Design review of an antibody Fv against a cupin type-2 domain-containing protein

The starting design was an antibody Fv that sat across loops and strands of a cupin type-2 domain-containing protein, mainly through CDR-H1 and CDR-H2. All structures and binding effects here were computed, not measured. Numbering is sequential along each chain.

Target: MELSAENPVVRVVVQDVTLPEPRPFGRIQSRRITIAPGAESGLHVHNGPVIGSIETGTAIYQTEGGEERVLIAGDLFYEPEGGRIARFDAGPQGVTFLGHFPVGADEEPSIEFP

Starting design: VH: QVQLQESGPGLVKPSETLSLTCTVSGFFSRKGFWHWVRQAPGKGLEWLGVIFKGKYAFYNTPFTSRLTISVDTSKNQFSLKLSSVTAADTAVYYCARQPNGAFHHWGQGTLVTVSS VL: EIVLTQSPDFQSVTPKEKVTITCRASQSVSNKLHWYQQKPDQSPKLLIKHASELHSGIPSRFSGSGSGTDFTLTINSLEAEDAATYYCQQTFTLQYTFGQGTKLEIK

The predicted pose of the binder on its target:
Amino acid sequence: MELSAENPVVRVVVQDVTLPEPRPFGRIQSRRITIAPGAESGLHVHNGPVIGSIETGTAIYQTEGGEERVLIAGDLFYEPEGGRIARFDAGPQGVTFLGHFPVGADEEPSIEFP
Amino acid sequence: QVQLQESGPGLVKPSETLSLTCTVSGFFSRKGFWHWVRQAPGKGLEWLGVIFKGKYAFYNTPFTSRLTISVDTSKNQFSLKLSSVTAADTAVYYCARQPNGAFHHWGQGTLVTVSS
Amino acid sequence: EIVLTQSPDFQSVTPKEKVTITCRASQSVSNKLHWYQQKPDQSPKLLIKHASELHSGIPSRFSGSGSGTDFTLTINSLEAEDAATYYCQQTFTLQYTFGQGTKLEIK
Repeated sequence: MELSAENPVVRVVVQDVTLPEPRPFGRIQSRRITIAPGAESGLHVHNGPVIGSIETGTAIYQTEGGEERVLIAGDLFYEPEGGRIARFDAGPQGVTFLGHFPVGADEEPSIEFP
Repeated sequence: QVQLQESGPGLVKPSETLSLTCTVSGFFSRKGFWHWVRQAPGKGLEWLGVIFKGKYAFYNTPFTSRLTISVDTSKNQFSLKLSSVTAADTAVYYCARQPNGAFHHWGQGTLVTVSS
Repeated sequence: EIVLTQSPDFQSVTPKEKVTITCRASQSVSNKLHWYQQKPDQSPKLLIKHASELHSGIPSRFSGSGSGTDFTLTINSLEAEDAATYYCQQTFTLQYTFGQGTKLEIK
């Protein structure tokens, strides 16, 4: 699985997510988000699925009731639509990531803190 | 005001475990990041690792298999254990606090000698 | 691993002169570069944080500059008490590293 003149395109599946229910999306908004060192997200919920990847730094990610994951540069994460996210907390150097937010055509990506 | 002080045995035999404790006086919270750094005699500073939120530890790569950093919040302490020591582990060991960037607070340092 | 290379390793300097110490990173560390002073038998002391921000209580004769890969610590009008070893440190990646040190002596 190496890039070469004979194999100029290498494809690797790094995340494959099945949505709980198919639904139409009319927009996908992408954000680059930076969280200061040690800052904590608190429990939160998004109005659509979130797919993201870490660019720099470290985050502690945990769904409610799930195992904690340490995310570093290059790691991907997924937050289910309506899923309860207990933690997305920045490590000692902070964290910067890209988040991609599919939503309906007339929606804005939103976050609720129950 | 935050103050840090290292304590532990000054002499450790080769192949044994070096064990140090950093006692924090003043505010010891889940905020901030708690580090160990060492300095071999006549040499520069070497970062060993960090612990934060009472349980998340990250270690400098050469030490990953030998180093453990832990916290006892009831005693306002964090600790270092370095297993299988050799003479190369002889150094002054510092604990340090990183509030949100640089290392603002350092202990006085404690010399640990690894010798038969 | 990000390697920090300081220059010079050692310098004998005259009081009241300007001293410049450099730190070069093997890759960009943005502004996550800090400077420490260490006198013999003492713990390190923070001087400059985030490349150019003077830490509280540090004399204004100390200053820092640079970003990315090339950084400078400057001491304007050196005083005898500034004889020490100086270290740069990066906190951009979680494997934090220090430069090898620059020892200043007064002559």

Heavy-chain Phe33 lay against target loop residues Pro37, Gly38, Gly91 and Pro92, sharing the last two with heavy-chain Phe52. Heavy-chain Lys53 formed salt bridges with target Glu40 and Asp89, as did Lys55 with target Glu68. Heavy-chain Tyr56 met target Ile60 and Glu68, heavy-chain Phe58 covered target Thr58 and Val70, and light-chain Leu94 rested on target Pro92 and Gln93.

Variant 1. Following heavy-chain p.Phe33His + p.Phe58Tyr + light-chain p.Tyr96Gln, the Fv was predicted to bind more weakly than the starting design. Both phenylalanines had provided nonpolar packing, while light-chain Tyr96 had grazed target Pro92 and Gln93. Added polarity may have hurt, but no reliable pose emerged to show how.

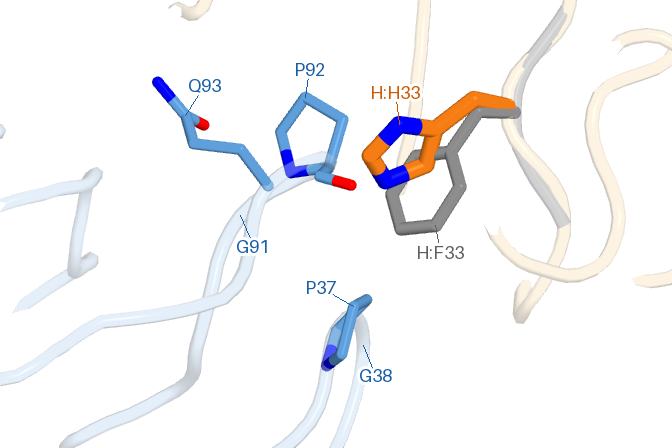
Heavy-chain p.Phe33His is laid onto the earlier pose, with the old side chain gray, the new one orange and target Pro37, Gly38, Gly91, Pro92 and Gln93 blue. Only one of the repeated predictions is pictured each time, with dashes for its possible hydrogen bonds; the text counts only contacts that most of the models share.

Variant 2. Alone, heavy-chain p.Phe33Tyr made the modelled Fv less sticky toward the target. Its placement was uncertain, but the target's proline and glycine patch plausibly offered little room, or no partner, for an added hydroxyl.

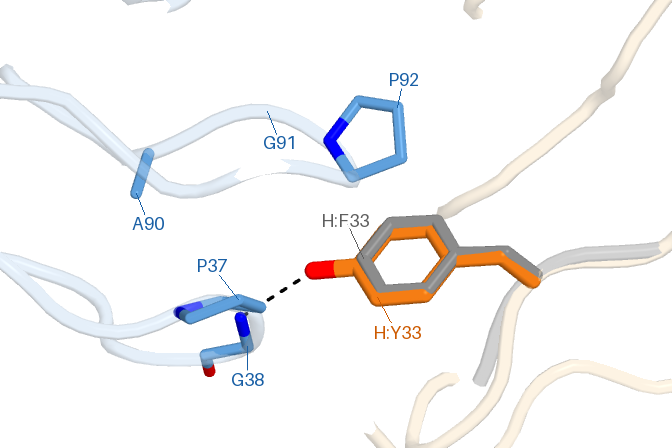
Heavy-chain p.Phe33Tyr is shown with target Pro37, Gly38, Gly91 and Pro92.

Variant 3. The computed binding verdict on heavy-chain p.Lys53Arg + light-chain p.Thr91Ala + p.Tyr96Leu was that it worsened. Arginine kept the charge that had paired with target Glu40 and Asp89, and the light-chain mutations shrank CDR-L3 residues that had brushed target Gln93. Without a dependable pose, the cause stayed unresolved.

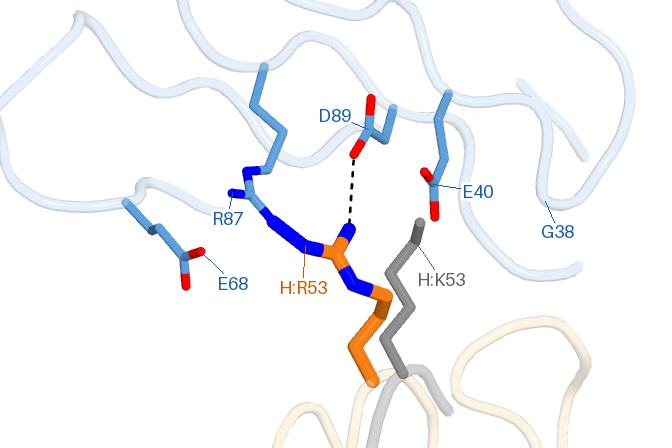
Heavy-chain p.Lys53Arg is shown with target Glu40, Glu68, Arg87 and Asp89.

Variant 4. For heavy-chain p.Arg30Lys + p.Gln98Glu, predicted binding was lower. The original residues had only skimmed target Glu40 and Pro92, respectively, and the new contacts could not be established. A negative charge beside the nonpolar proline may have been costly.

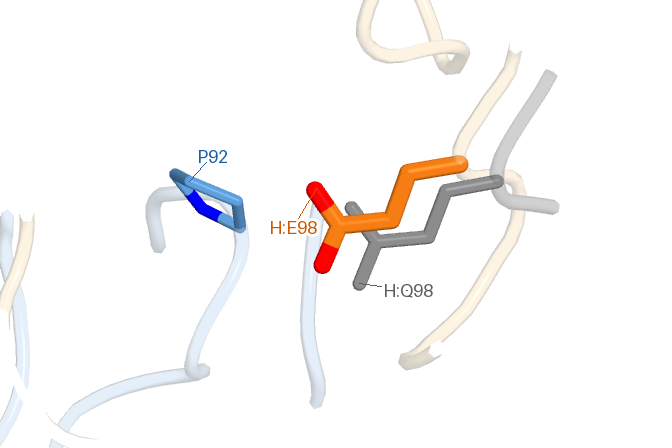
Heavy-chain p.Gln98Glu is shown with target Pro92.

Variant 5. Following heavy-chain p.Phe33Pro + p.Asn100Phe, the Fv was expected to bind more weakly. Proline removed the aromatic ring from the target's loop patch and may have strained CDR-H1, whereas the asparagine had hardly reached target Pro37. No trustworthy pose resulted, and the starting Fv remained the working design.

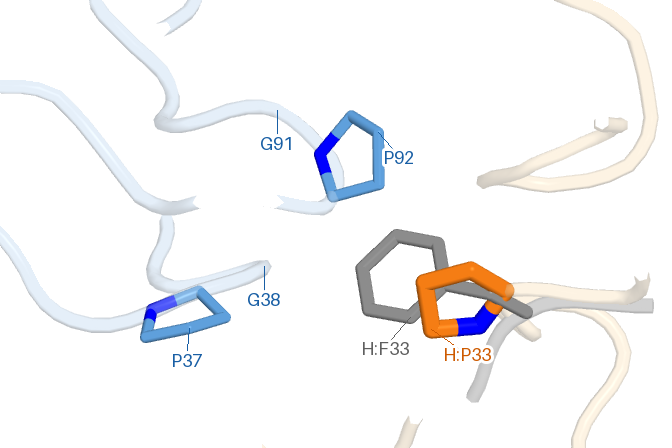
Heavy-chain p.Phe33Pro is shown with target Pro37, Gly38, Gly91 and Pro92.

Variant 6. Together, heavy-chain p.Pro99Ile + light-chain p.Ser30Asn made the modelled Fv far stickier, and both were carried forward. Neither position touched the target steadily, before or after. Elsewhere, target Pro92 gained packing from heavy-chain Gln98 and a backbone hydrogen bond from light-chain Tyr96, while losing light-chain Leu94. Heavy-chain Tyr56 shifted its packing from target Glu68 to Val70. Removing proline may have let CDR-H3 settle differently, though neither mutation was tested alone.

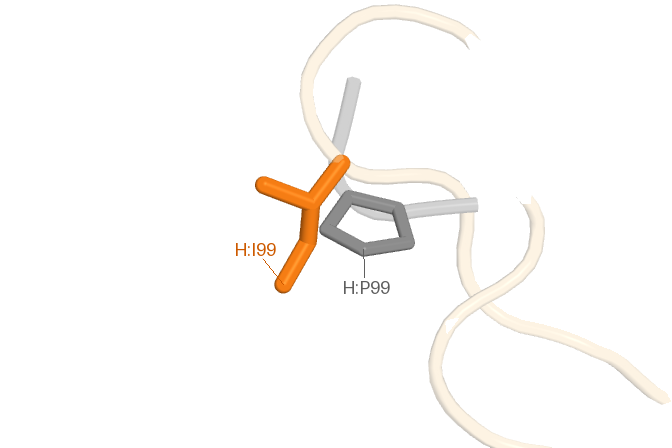
Heavy-chain p.Pro99Ile is shown with no target residue close enough to draw.

Variant 7. With heavy-chain p.Phe58Ile, the computed verdict was much worse binding than the new working design. The phenylalanine had rested on target strand residue Thr58. The variant could not be placed reliably, but a branched side chain was probably a poor substitute for a flat ring.

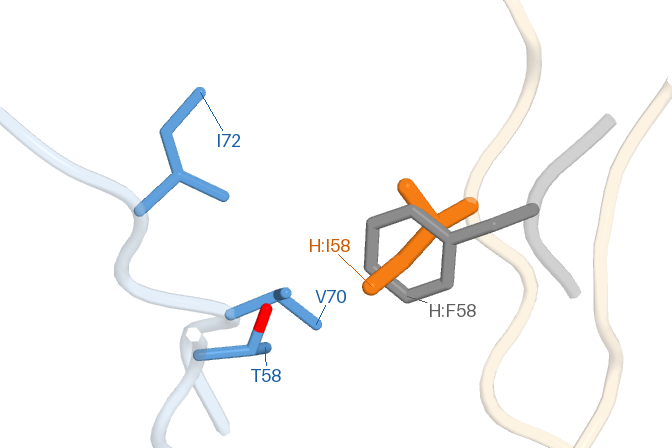
Heavy-chain p.Phe58Ile is shown with target Thr58, Val70 and Ile72.

Variant 8. For heavy-chain p.Phe58Trp, predicted binding was far lower. The pose was again unresolved. Aromatic character alone seemed insufficient beside target Thr58, where the larger indole may not have fitted.

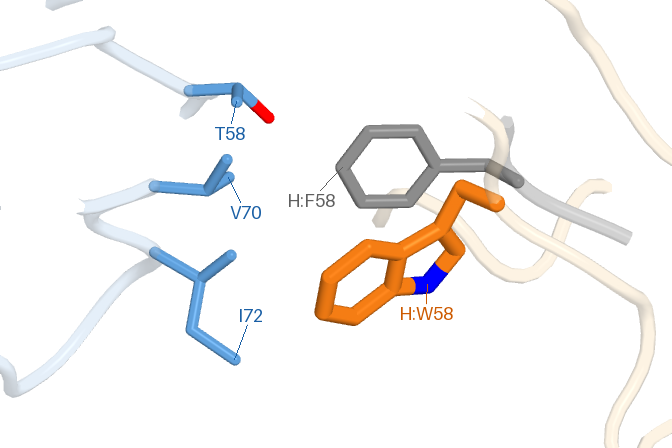
Heavy-chain p.Phe58Trp is shown with target Thr58, Val70 and Ile72.

Variant 9. Following heavy-chain p.Phe58Tyr, the Fv was predicted to bind far more weakly. Merely adding a hydroxyl to the ring beside target Thr58 left no credible pose. Along with isoleucine and tryptophan, this suggested a narrow preference for phenylalanine's size, shape and nonpolar character.

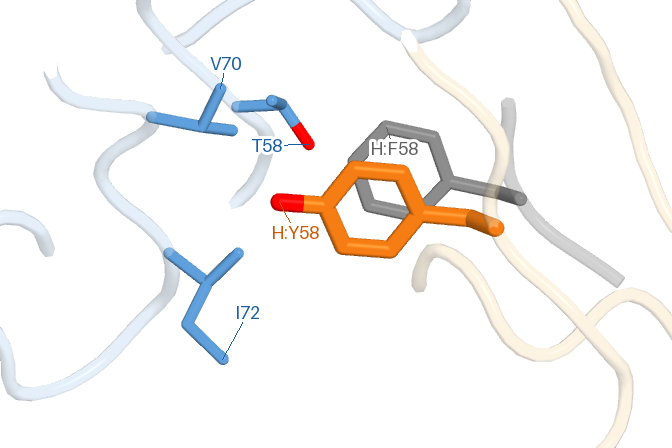
Heavy-chain p.Phe58Tyr is shown with target Thr58, Val70 and Ile72.

Variant 10. In combination, heavy-chain p.Ser29Asp + p.Phe52Trp + light-chain p.Tyr96Phe made the modelled Fv stickier, and all three entered the working design. Heavy-chain Trp52 kept target Ile60 and Gly91 and traded Pro92 for Asp89 and Ala90, while heavy-chain Phe58 picked up target Pro92. Light-chain Phe96 gave up hydrogen bonds to the backbone of target Pro92 and Gln93 but packed against both. Heavy-chain position 29 still made no steady contact. Broader packing may explain the shared gain.

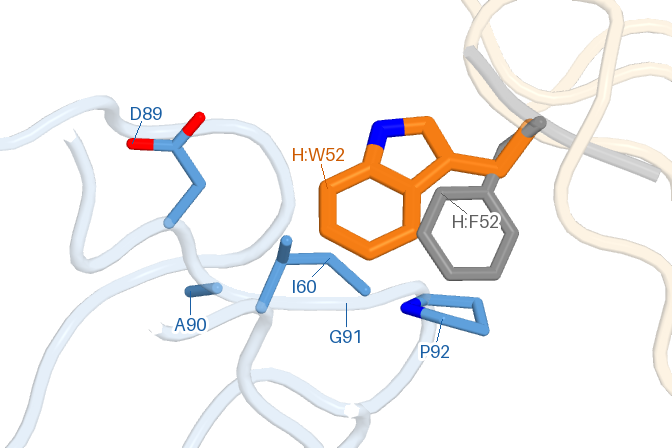
Heavy-chain p.Phe52Trp is shown with target Ile60, Asp89, Ala90, Gly91 and Pro92.

Variant 11. The computed verdict on heavy-chain p.Trp52Tyr was worse binding. Tyrosine touched target Ile60, Gly91 and Pro92, as phenylalanine had, but lost Asp89 and Ala90. Although heavy-chain Lys53 gained packing on target Ile60, the indole's wider reach apparently mattered more.

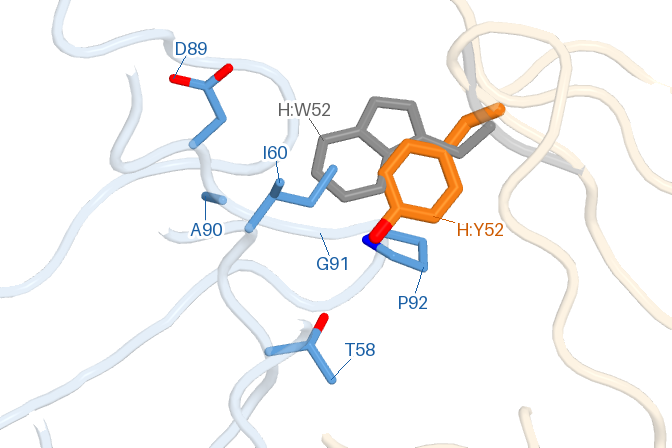
Heavy-chain p.Trp52Tyr is shown with target Ile60, Asp89, Ala90, Gly91 and Pro92.

Variant 12. For heavy-chain p.Arg30Lys + p.Trp52Phe + p.Gln98Glu, predicted binding was much lower. The arginine had made no steady contact, but the tryptophan had packed broadly and the glutamine had hydrogen-bonded to the backbone of target Pro92. Charged glutamate cannot donate that bond, so it and the smaller ring were both suspects, with no firm pose to judge from.

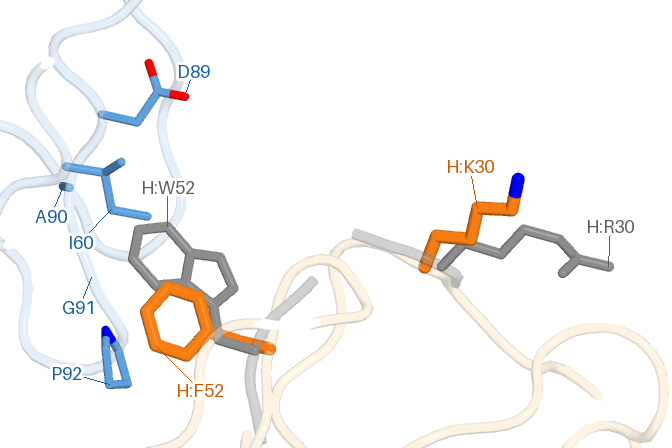
Heavy-chain p.Trp52Phe + p.Arg30Lys are shown with target Ile60, Asp89, Ala90, Gly91 and Pro92.

Variant 13. Following heavy-chain p.Gln98Ser, the Fv was expected to bind more weakly. Glutamine had both packed against target Pro92 and bonded to its backbone. Serine kept no steady contact, presumably because it was too short to reach from CDR-H3.

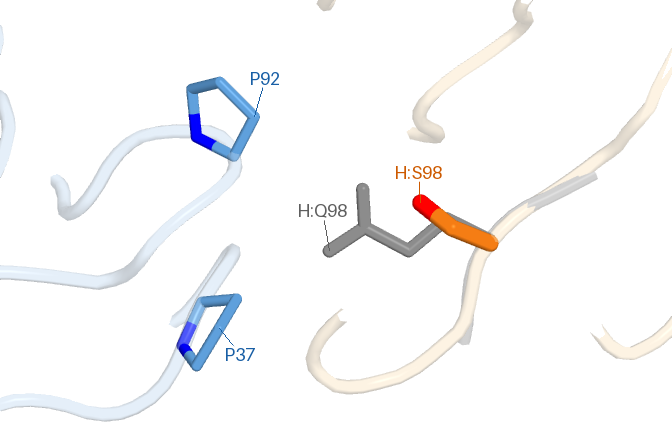
Heavy-chain p.Gln98Ser is shown with target Pro37 and Pro92.

Variant 14. Alone, heavy-chain p.Trp52Lys made the modelled Fv far less sticky. The indole's packing gave way to a salt bridge with target Glu40. Heavy-chain Arg30 also gained a bridge to that glutamate, but heavy-chain Lys31 and Lys53 lost theirs, and Lys53 lost its bridge to target Asp89. Reshuffled charge pairs apparently could not replace a broad aromatic surface.

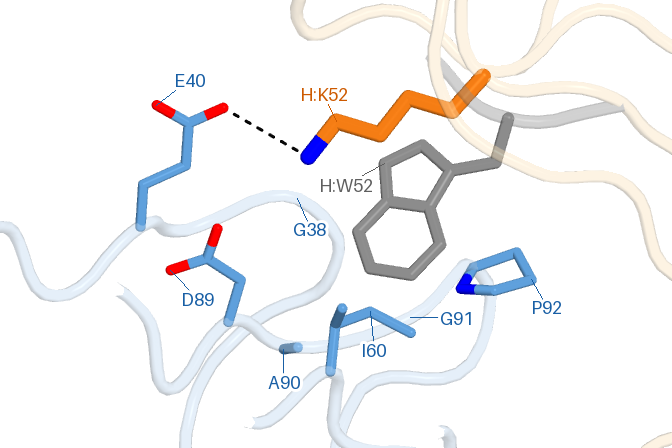
Heavy-chain p.Trp52Lys is shown with target Glu40, Ile60, Asp89, Ala90 and Gly91.

Variant 15. With heavy-chain p.Trp52Met + light-chain p.Phe92Leu + p.Phe96Tyr, the computed verdict was much worse binding. Methionine retained only target Gly91, leucine lost the packing on target Thr56, and heavy-chain Phe58 came off target Pro92. Tyrosine regained the hydrogen bond to that proline's backbone at the expense of packing. The thinner interface probably accounted for the loss.

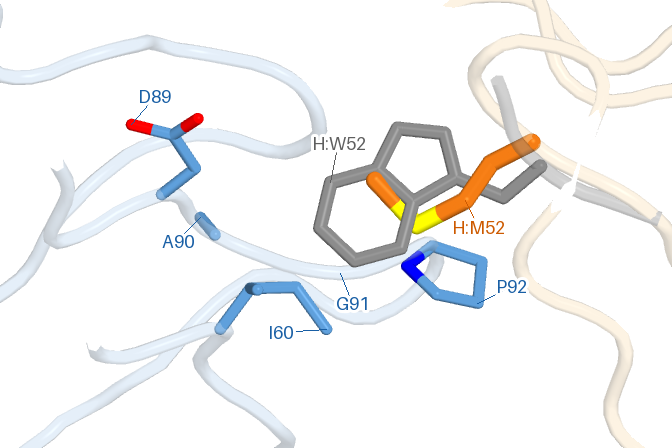
Heavy-chain p.Trp52Met is shown with target Ile60, Asp89, Ala90, Gly91 and Pro92.

Variant 16. For heavy-chain p.Phe58Asn + p.Asn100Met, predicted binding was far lower. Methionine firmed up a faint contact with target Ala36, but the new asparagine lost target Thr58 and Pro92. Heavy-chain Trp52 also gained target Pro92 while leaving Ile60, Asp89 and Ala90. The earlier single mutations made loss of the phenylalanine the likelier cause.

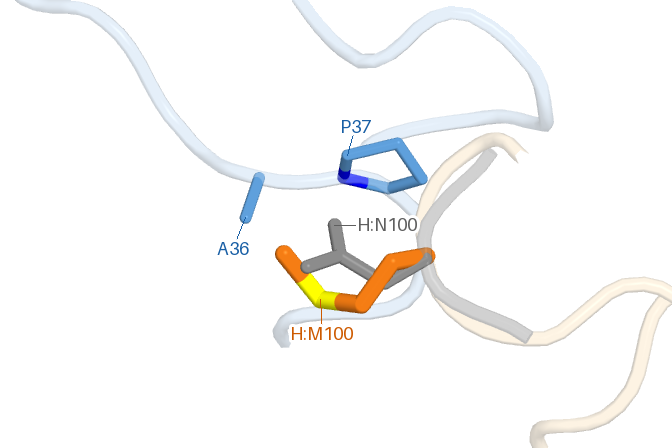
Heavy-chain p.Asn100Met is shown with target Ala36 and Pro37.

Variant 17. Following heavy-chain p.Gly101Ile, the Fv was predicted to bind about as strongly as before, and the mutation was not kept. Glycine had grazed target Pro37, whereas isoleucine packed against target Pro37 and Gln93. The contacts did not explain why this brought no gain.

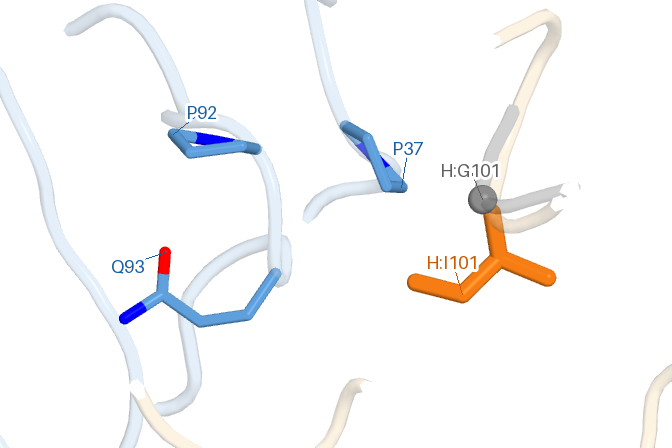
Heavy-chain p.Gly101Ile is shown with target Pro37, Pro92 and Gln93.

Variant 18. Alone, heavy-chain p.Lys53Asp made the modelled Fv stickier and was carried forward. The charge reversal exchanged salt bridges with target Glu40 and Asp89 for one with target Arg87, plus packing on target Ile60. Heavy-chain Trp52 gained target Ala59 and Pro92 but left Asp89, and heavy-chain Phe58 lost target Thr58. The new pairing and packing seemingly outweighed like charges nearby: heavy-chain Asp53 beside target Glu68, and heavy-chain Lys31 beside target Arg87.

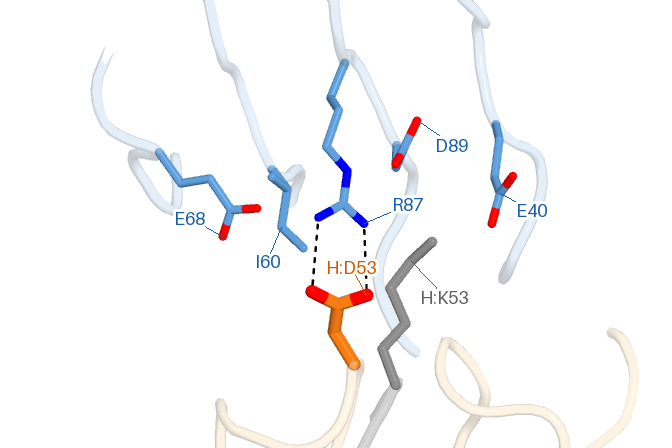
Heavy-chain p.Lys53Asp is shown with target Glu40, Ile60, Glu68, Arg87 and Asp89.

Variant 18 was the best design overall, with a confidently modelled interface and far better predicted binding than the start. It carried heavy-chain p.Ser29Asp + p.Phe52Trp + p.Lys53Asp + p.Pro99Ile + light-chain p.Ser30Asn + p.Tyr96Phe.

Final design: VH: QVQLQESGPGLVKPSETLSLTCTVSGFFDRKGFWHWVRQAPGKGLEWLGVIWDGKYAFYNTPFTSRLTISVDTSKNQFSLKLSSVTAADTAVYYCARQINGAFHHWGQGTLVTVSS VL: EIVLTQSPDFQSVTPKEKVTITCRASQSVNNKLHWYQQKPDQSPKLLIKHASELHSGIPSRFSGSGSGTDFTLTINSLEAEDAATYYCQQTFTLQFTFGQGTKLEIK

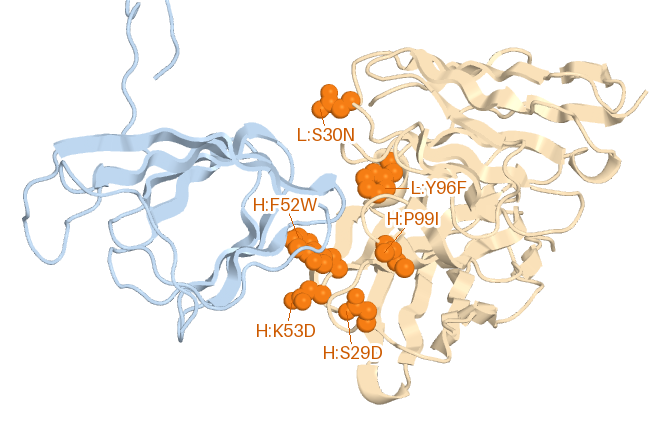
The whole final complex is shown with the target pale blue, the Fv pale orange and side chains that differ from the start as orange spheres.

The predictions favored aromatic cover over the target's proline and glycine loops. Heavy-chain Phe33 spanned target Pro37, Gly38, Gly91 and Pro92, while heavy-chain Trp52 extended that cover to target Ala59 and Ile60. Heavy-chain position 98 appeared to need a hydrogen-bond donor long enough to reach the backbone of target Pro92, as glutamine was. Light-chain Phe96 and Leu94 added nonpolar packing around target Gln93, though neither was tested alone.

Around this core, the predictions favored heavy-chain Asp53 facing target Arg87, in an interface where heavy-chain Lys31 paired with target Glu40 and heavy-chain Lys55 and Tyr56 engaged target Glu68. They also favored keeping heavy-chain Ile99 and light-chain Asn30 together, despite their lack of steady contact. In the heavy chain, they argued against replacing Phe33, shrinking Trp52 or shortening Gln98, and against any tested substitute for Phe58, although that position was not retested after its contacts shifted. Even an added hydroxyl on either phenylalanine lowered predicted binding.